# Side-chain changes in a minibinder against a YlxR domain-containing protein

The binder covered a mostly helical surface of a YlxR domain-containing protein from the Terrabacteria group. A tryptophan, a valine and a leucine gave this patch its hydrophobic character, while glutamines, a threonine and a glutamate offered polar partners. All structures and binding outcomes described here were predicted by computation, and none came from an assay.

Target sequence: MKPNYRRCISCRKVGLKQDFWRIVRVFPSGKVQLDEGMGRSAYICPQVTCLQAANKKNRLGRSLQASVPEALYQTLWQRLAPSHHQNQIPG

Starting binder, 68 residues: NALRRLRRLSRSNRTMVRMALNATAEMSRREMEAFFRLLIRQAERAGDTGLADALRVARRLARRRFMQ

Backbone model:
């Protein structure tokens, strides 16, 4: 009923789509990447507990039905740093 | 004893430690300390003491970068 809402795959918190990291398996290549692309998607709260839970038991890979490259997890770890991702969302 | 504690961690927590060390590799000491302080507080708020402990191991290992 609420089209701009998503659910974290780790903690299951519901929130606005913009409050999450988006991971997408891009159709048709099957490439798994952050932020952009059309295809099967998963959402994770930008917190260490949700990131760790998504990696544990391969929850993210199972949700996307694809292998998740280690480099993608490394990029998300970088995003946990407050000084590098401080740009405001417009509005 | 950071290496000894690292060996006692689960495989998933050892992987997390490596990723945290990589994420902080280019940070100043001040940035690195703030990074770990934030993440440890998140884990403690969630009651995930295992994750908090693993993050403290990662922090101790990261601190070694600034010892000379």
């Amino acid at each position: 009923m609420k089209p701009n809402y998503r659910r974290c795959i780790s903690c299951r918190k519901v929130g606005l789509k913009q409050d999450f990291w988006r991971i997408v398996r891009v159709f048709p290549s099957g490439k798994v990447q952050l932020d952009e692309g059309m295809g099967r998607s998963a959402y994770i709260c930008p917190q260490v507990t949700c990131l760790q839970a998504a990696n544990k038991k391969n929850r993210l890979g199972r949700s996307l039905q694809a292998s998740v490259p280690e480099a993608l997890y490394q990029t998300l770890w970088q995003r946990l740093a407050p000084s590098h991702h401080q740009n405001q969302i417009p509005g | 004893n950071a290496l000894r504690r690292l060996r006692r961690l689960s495989r998933s927590n050892r992987t997390m430690v490596r990723m945290a060390l990589n994420a902080t590799a280019e940070m100043s000491r001040r940035e690195m300390e703030a990074f770990f302080r934030l993440l440890i507080r998140q884990a403690e708020r969630a009651g995930d003491t295992g994750l908090a402990d693993a993050l403290r191991v990662a922090r101790r290992l990261a601190r070694r970068r600034f010892m000379q």

Helix 2 of the binder laid Met16, Met19, Ala20 and Ala23 against the target's Trp77 and made polar contacts with the target's Gln52, Glu70 and Gln74. On helix 3, Phe35 and Leu39 met the same tryptophan, while Leu51 and Leu55 of helix 4 covered the target's Val48. Every change was made in the binder, and each design was compared with its parent, the best design up to that point.

## Design 1: Ser12→Gln + Leu55→Phe

Computed binding went down with Ser12→Gln + Leu55→Phe. In the parent, Ser12 made a backbone hydrogen bond to the target's Gln52, and Leu55 lay against the target's Val48 and Trp77. The new design could not be placed reliably on the target. Either larger side chain may have crowded the interface, and neither was kept.

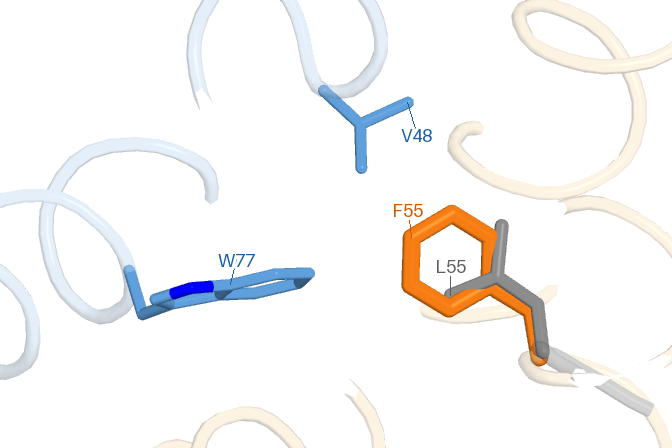
Leu55→Phe is overlaid on the parent's pose, with the old side chain in gray, the new one in orange and target residues Val48 and Trp77 in blue. Here and below, any dashes link polar atoms that lie close in one sampled model; the description keeps to bonds found in a majority of the models.

## Design 2: Asn22→Ser

Asn22→Ser was predicted to be neutral, and the parent was retained. Asparagine on helix 2 had touched and hydrogen-bonded to the target's Gln74, whereas the shorter serine found no lasting partner. The bond apparently contributed little, as often happens when water can satisfy the same groups.

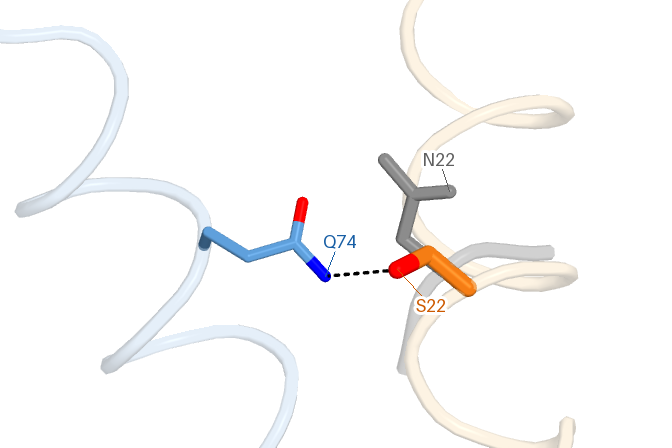
Asn22→Ser is shown beside target residue Gln74.

## Design 3: Met16→Phe

With Met16→Phe, predicted affinity fell, and the change was dropped. Methionine had rested against the target's Gln52 and Trp77, but no dependable binding mode emerged with phenylalanine. A rigid ring may have been too bulky for a space that a flexible chain could fit.

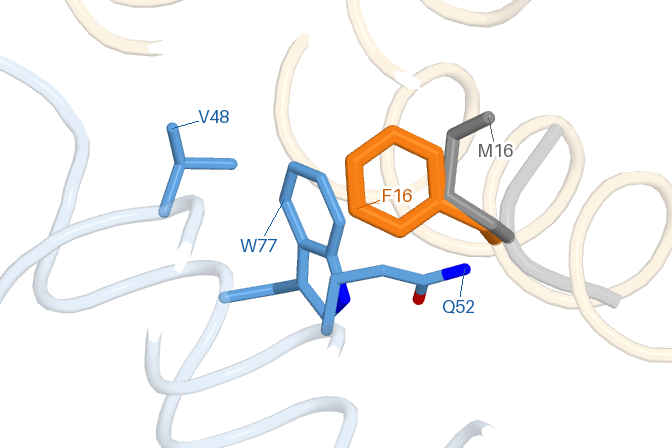
Met16→Phe appears with target residues Val48, Gln52 and Trp77.

## Design 4: Arg18→Lys + Ala23→Leu

Arg18→Lys + Ala23→Leu ranked about level with the parent and was not adopted. Lysine lost arginine's salt bridge to the target's Glu70, while leucine preserved alanine's contacts with the target's Trp77 and Gln78. The binder's Met19 and Ala20 lost contacts, and its Ala46 reached the target's Thr49, so gains and losses may have offset each other.

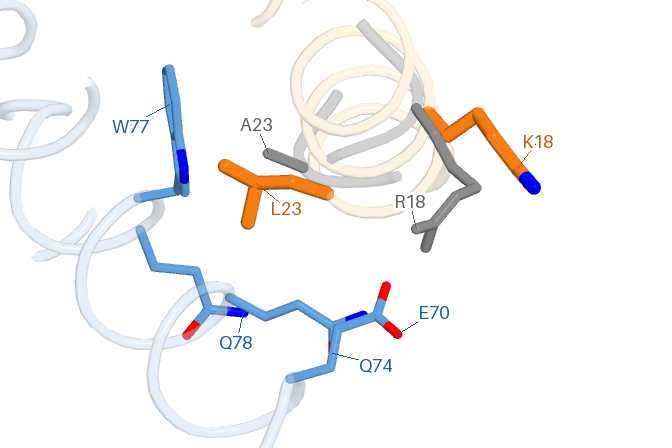
Arg18→Lys + Ala23→Leu is drawn with target residues Glu70, Gln74, Trp77 and Gln78.

## Design 5: Ala23→Glu

Ala23→Glu was predicted to be deleterious, so alanine stayed. Its methyl group had sat against the target's Trp77 and Gln78, and the glutamate design had no well-defined position. One plausible cause was the cost of stripping water from a charged group beside the tryptophan.

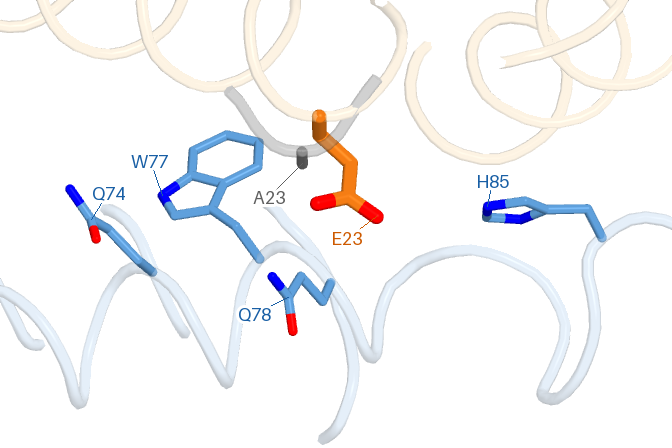
Ala23→Glu is shown with target residues Gln74, Trp77, Gln78 and His85.

## Design 6: Leu51→Val

Leu51→Val left computed binding essentially unchanged. Valine reached the same target residues as leucine, namely Val48, Thr49 and Gln52, suggesting that a smaller aliphatic group sufficed at this helix 4 position. The parent kept its leucine.

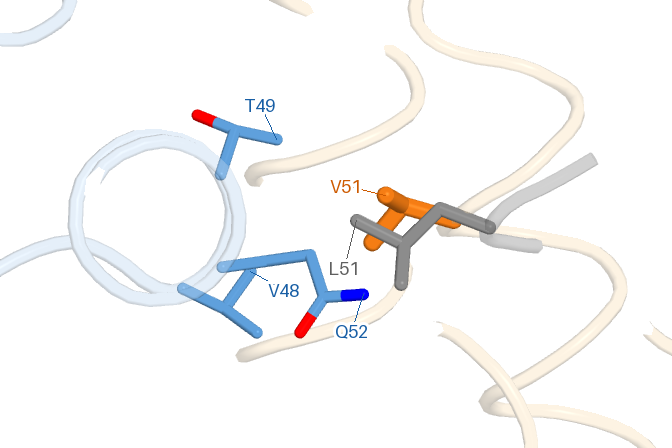
Target residues Val48, Thr49 and Gln52 accompany Leu51→Val.

## Design 7: Asn22→Leu + Leu38→Ile

Predicted affinity held steady with Asn22→Leu + Leu38→Ile, and the parent stood. Leu22 still touched the target's Gln74, although its side chain could not form a hydrogen bond, which again suggested that the bond was dispensable. On helix 3, isoleucine took over leucine's contact with the target's Pro82.

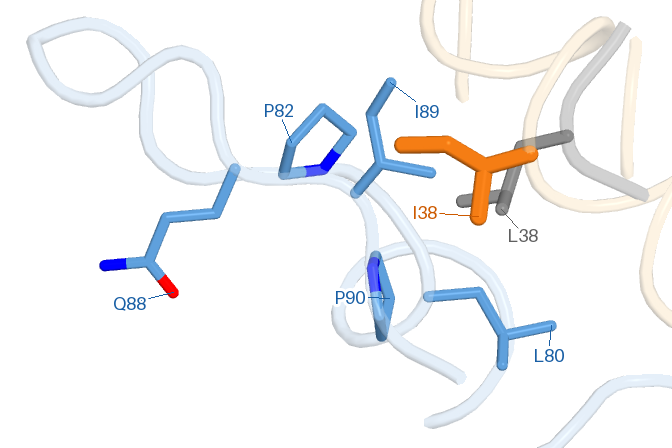
Leu38→Ile appears with target residues Leu80, Pro82, Gln88, Ile89 and Pro90.

## Design 8: Ala20→Asp

The Ala20→Asp design ranked lower and was set aside. Alanine had lain directly against the target's Trp77, and with aspartate the arrangement of the complex became uncertain. A carboxylate probably suited this nonpolar contact poorly, being both larger than a methyl group and strongly hydrated.

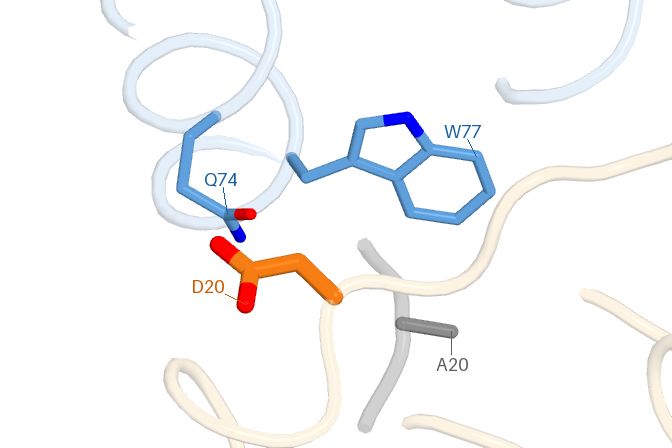
Ala20→Asp is overlaid on the parent's pose beside target residues Gln74 and Trp77.

## Design 9: Ala23→Glu + Leu51→Phe

Ala23→Glu + Leu51→Phe sent computed binding down and was discarded. No reliable complex showed what became of Ala23's contact with the target's Trp77 or Leu51's with the target's Val48. Because the glutamate had already been unfavorable alone, the result said little about the phenylalanine.

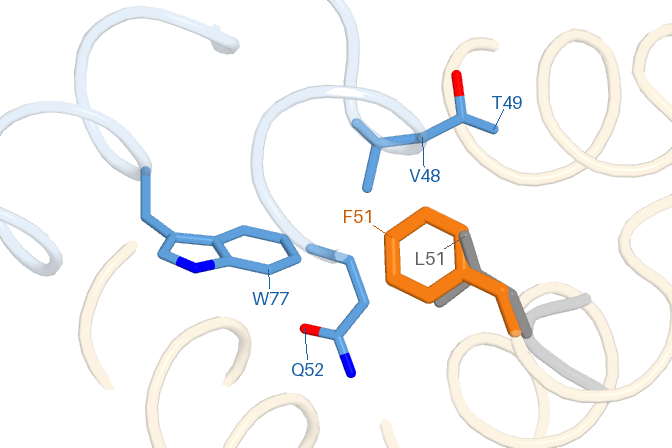
Leu51→Phe is overlaid on the parent's pose with target residues Val48, Thr49, Gln52 and Trp77.

## Design 10: Ala23→His

Predicted affinity fell with Ala23→His, leaving the parent in place. The design could not be positioned with confidence. Histidine's rigid, polar ring may have fitted poorly against the target's Trp77 and Gln78, where alanine and leucine had both been accommodated.

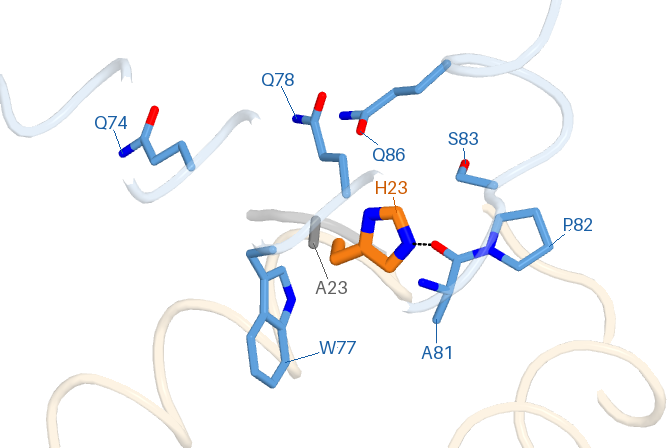
Ala23→His is drawn with target residues Gln74, Trp77, Gln78, Ala81, Pro82, Ser83 and Gln86.

## Design 11: Asp48→Glu

Asp48→Glu was predicted to be beneficial, and this design became the parent. Aspartate, in a binder loop, had made no persistent contact, whereas glutamate just grazed the target's Thr49. The extra methylene offered more reach with the same charge, but so faint a contact did not fully explain the gain.

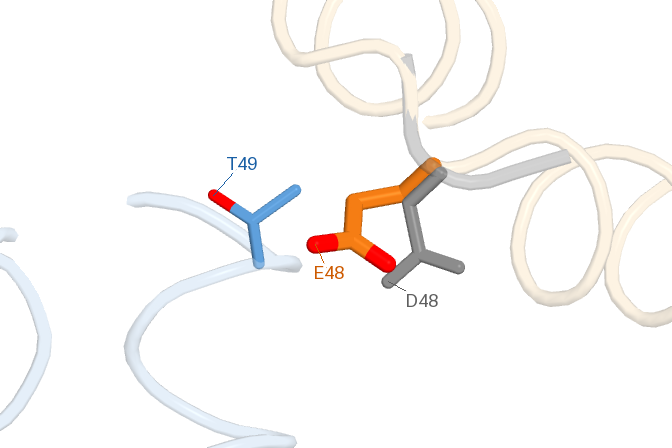
Asp48→Glu is shown beside target residue Thr49.

## Design 12: Met19→Val

Met19→Val ranked lower than the new parent and was not kept. Valine still met the target's Glu70, Tyr73, Gln74 and Trp77, but binder positions 19 and 22 lost their hydrogen bonds to that glutamine. The binder's Gln42 and Leu55 also lost contacts. A short, β-branched residue, less favorable in a helix, may have altered how the binder sat.

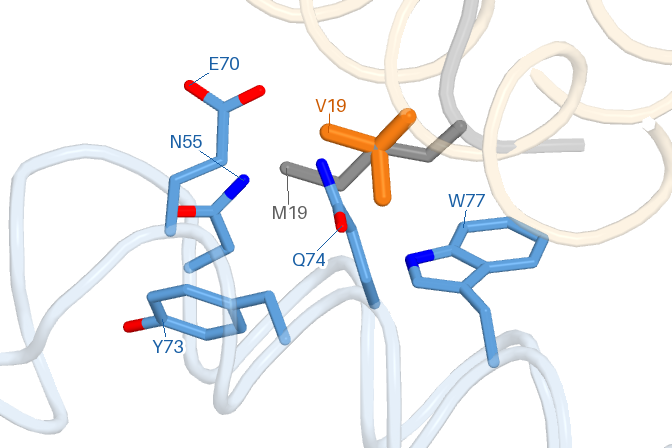
Met19→Val appears with target residues Asn55, Glu70, Tyr73, Gln74 and Trp77.

## Design 13: Ala23→Tyr

Computed binding went down sharply with Ala23→Tyr, and alanine was retained. The tyrosine design yielded no trustworthy placement. As with histidine, the likely difficulty was fitting a rigid ring where a methyl group had met the target's Trp77 and Gln78.

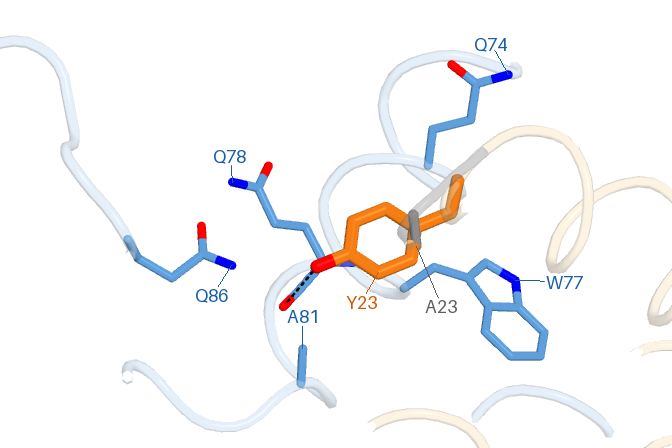
Ala23→Tyr is shown with target residues Gln74, Trp77, Gln78, Ala81 and Gln86.

## Design 14: Phe35→Tyr

Predicted affinity rose greatly with Phe35→Tyr, which was carried forward alongside Glu48. Phenylalanine had contacted the target's Trp77, Leu80 and Ala81. Tyrosine stayed against the leucine and alanine and formed a hydrogen bond to the tryptophan's backbone, while the binder's Leu38 regained contact with the target's Pro82. The added hydroxyl probably supplied a directional anchor for a ring that was already well placed.

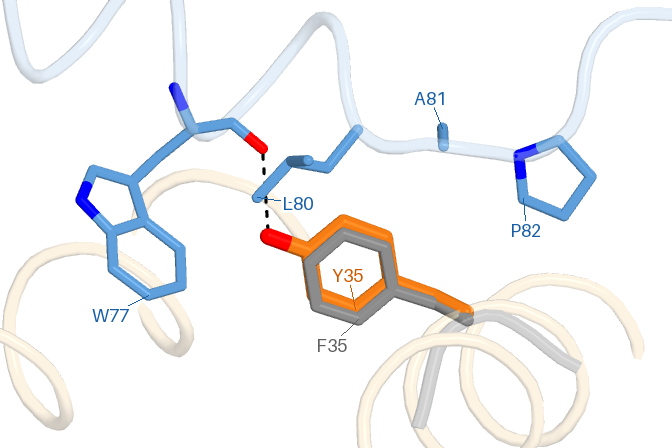
Phe35→Tyr is drawn with target residues Trp77, Leu80, Ala81 and Pro82.

## Design 15: Leu51→His + Leu55→Phe

Leu51→His + Leu55→Phe was predicted to be strongly deleterious and was dropped. Histidine hydrogen-bonded to the target's Gln52 but gave up leucine's packing against that residue and the target's Val48 and Thr49. Phe55 touched the target's Trp77 as well as Val48, yet the binder's Ala20, Tyr35 and Gln42 each lost packing. The new contacts apparently could not repay the disturbed hydrophobic fit, though the effects of the two changes could not be separated.

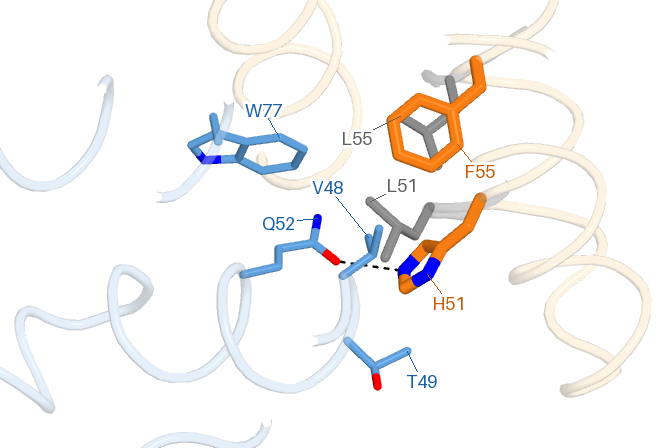
Leu51→His + Leu55→Phe appears with target residues Val48, Thr49, Gln52 and Trp77.

## Design 16: Asn22→Asp + Gln42→Glu

With Asn22→Asp + Gln42→Glu, computed binding went down, so both amides stayed. Asp22 lost the hydrogen bond to the target's Gln74 and scarcely reached it. Glu42 kept the bond to the backbone of the target's Val48 but no longer nestled against the target's Gln47 and Val48. Either new charge may have been costly to desolvate.

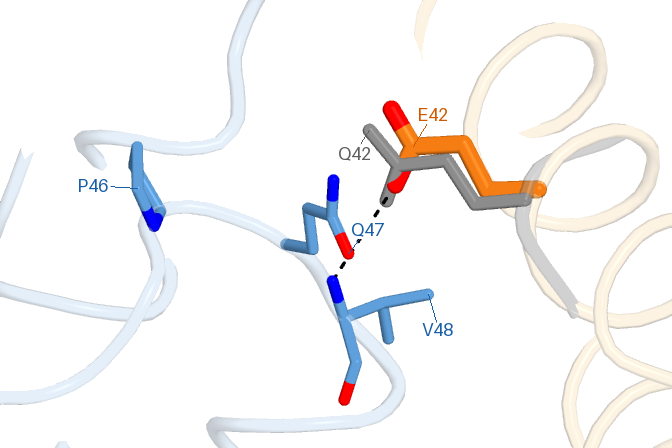
Gln42→Glu is shown with target residues Pro46, Gln47 and Val48.

## Design 17: Met16→Ala + Met19→Phe

Met16→Ala + Met19→Phe ranked higher and became the parent. Ala16 stayed against the target's Trp77 but no longer reached its Gln52. Phe19 preserved methionine's contacts with the target's Glu70, Tyr73, Gln74 and Trp77, including the backbone hydrogen bond. Elsewhere, the binder's Ala46 and Leu55 gained contacts with the target's Thr49 and Trp77, respectively. A broader side chain one helical turn from a smaller one may have seated helix 2 better, but neither change was tested alone.

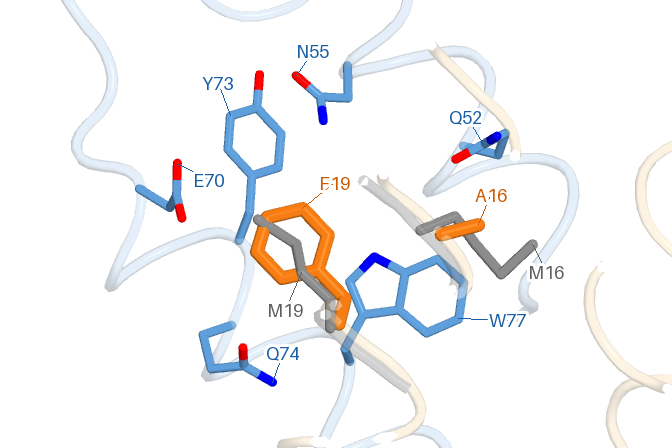
Met16→Ala + Met19→Phe is drawn with target residues Gln52, Asn55, Glu70, Tyr73, Gln74 and Trp77.

## Design 18: Leu38→His

Leu38→His made no appreciable difference to predicted affinity and was not adopted. Histidine lay against the target's Pro82, as leucine and isoleucine had, suggesting that this loop contact demanded little specific chemistry.

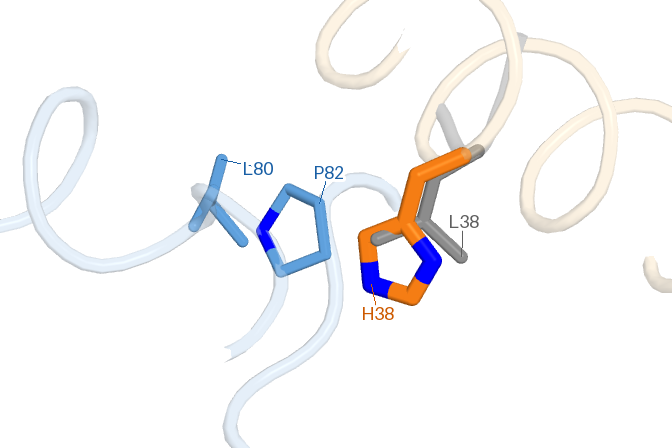
Target residues Leu80 and Pro82 accompany Leu38→His.

## Design 19: Phe19→Gln + Ala20→Thr

Predicted affinity fell steeply with Phe19→Gln + Ala20→Thr, and the parent was retained. Gln19 hydrogen-bonded to the target's Glu70 but lost contact with its Tyr73, while Thr20 still touched the target's Trp77. The binder's Asn22 parted from the target's Gln74, and Leu55 from the tryptophan. Lost nonpolar surface at position 19, crowding at position 20, or both could have been responsible.

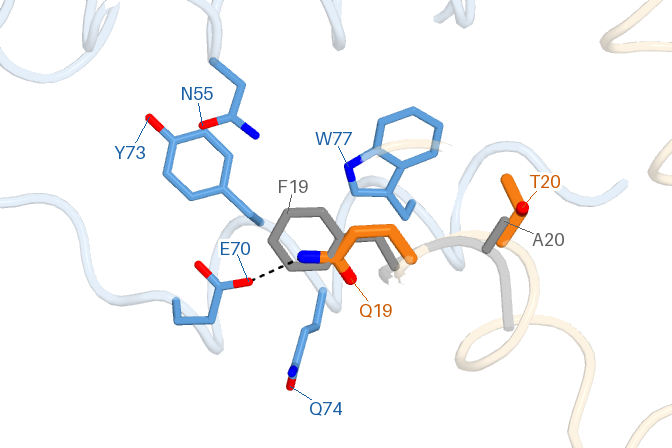
Phe19→Gln + Ala20→Thr appears with target residues Asn55, Glu70, Tyr73, Gln74 and Trp77.

## Met16→Ala + Met19→Phe + Phe35→Tyr + Asp48→Glu

Design 17, carrying these four changes, was the best overall. It ranked far higher than the starting binder, and its interface was predicted with confidence.

Final sequence: NALRRLRRLSRSNRTAVRFALNATAEMSRREMEAYFRLLIRQAERAGETGLADALRVARRLARRRFMQ

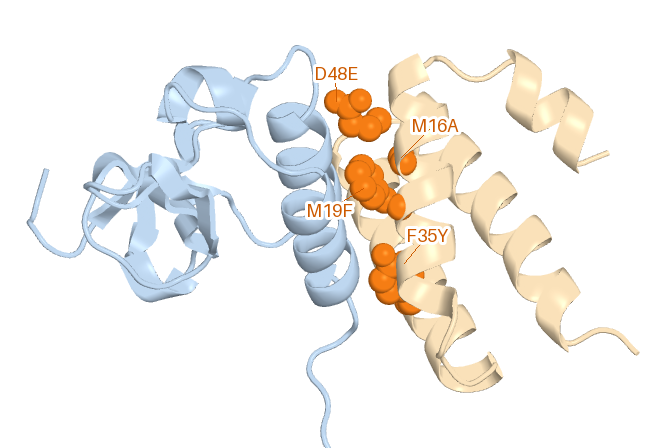
The whole final complex is shown with the target in pale blue, the binder in pale orange and the side chains that differ from the start as orange spheres.

## What the predictions favored

The predictions favored a close, largely nonpolar fit around the target's Trp77. On binder helix 2, this meant phenylalanine at position 19 paired with alanine at 16, and alanines at 20 and 23, although leucine was tolerated at 23 in a paired change. On helix 3, Tyr35 gave the clearest single gain, combining ring packing with a hydrogen bond to the target's backbone.

Around the target's Val48 and Thr49, the preferred binder kept aliphatic residues at positions 39 and 51, a neutral glutamine at 42 and glutamate in the loop at 48, with Leu55 against the tryptophan. Binder positions 22 and 38 were more permissive.

The predictions disfavored phenylalanine at binder position 16, valine at 19, acidic residues at 20 or 23, and rings at 23. Designs with rings at 51 or 55 also ranked lower, although these appeared only in paired changes. A new hydrogen bond accompanied better computed binding where the surrounding packing largely survived, but not where that packing was given up.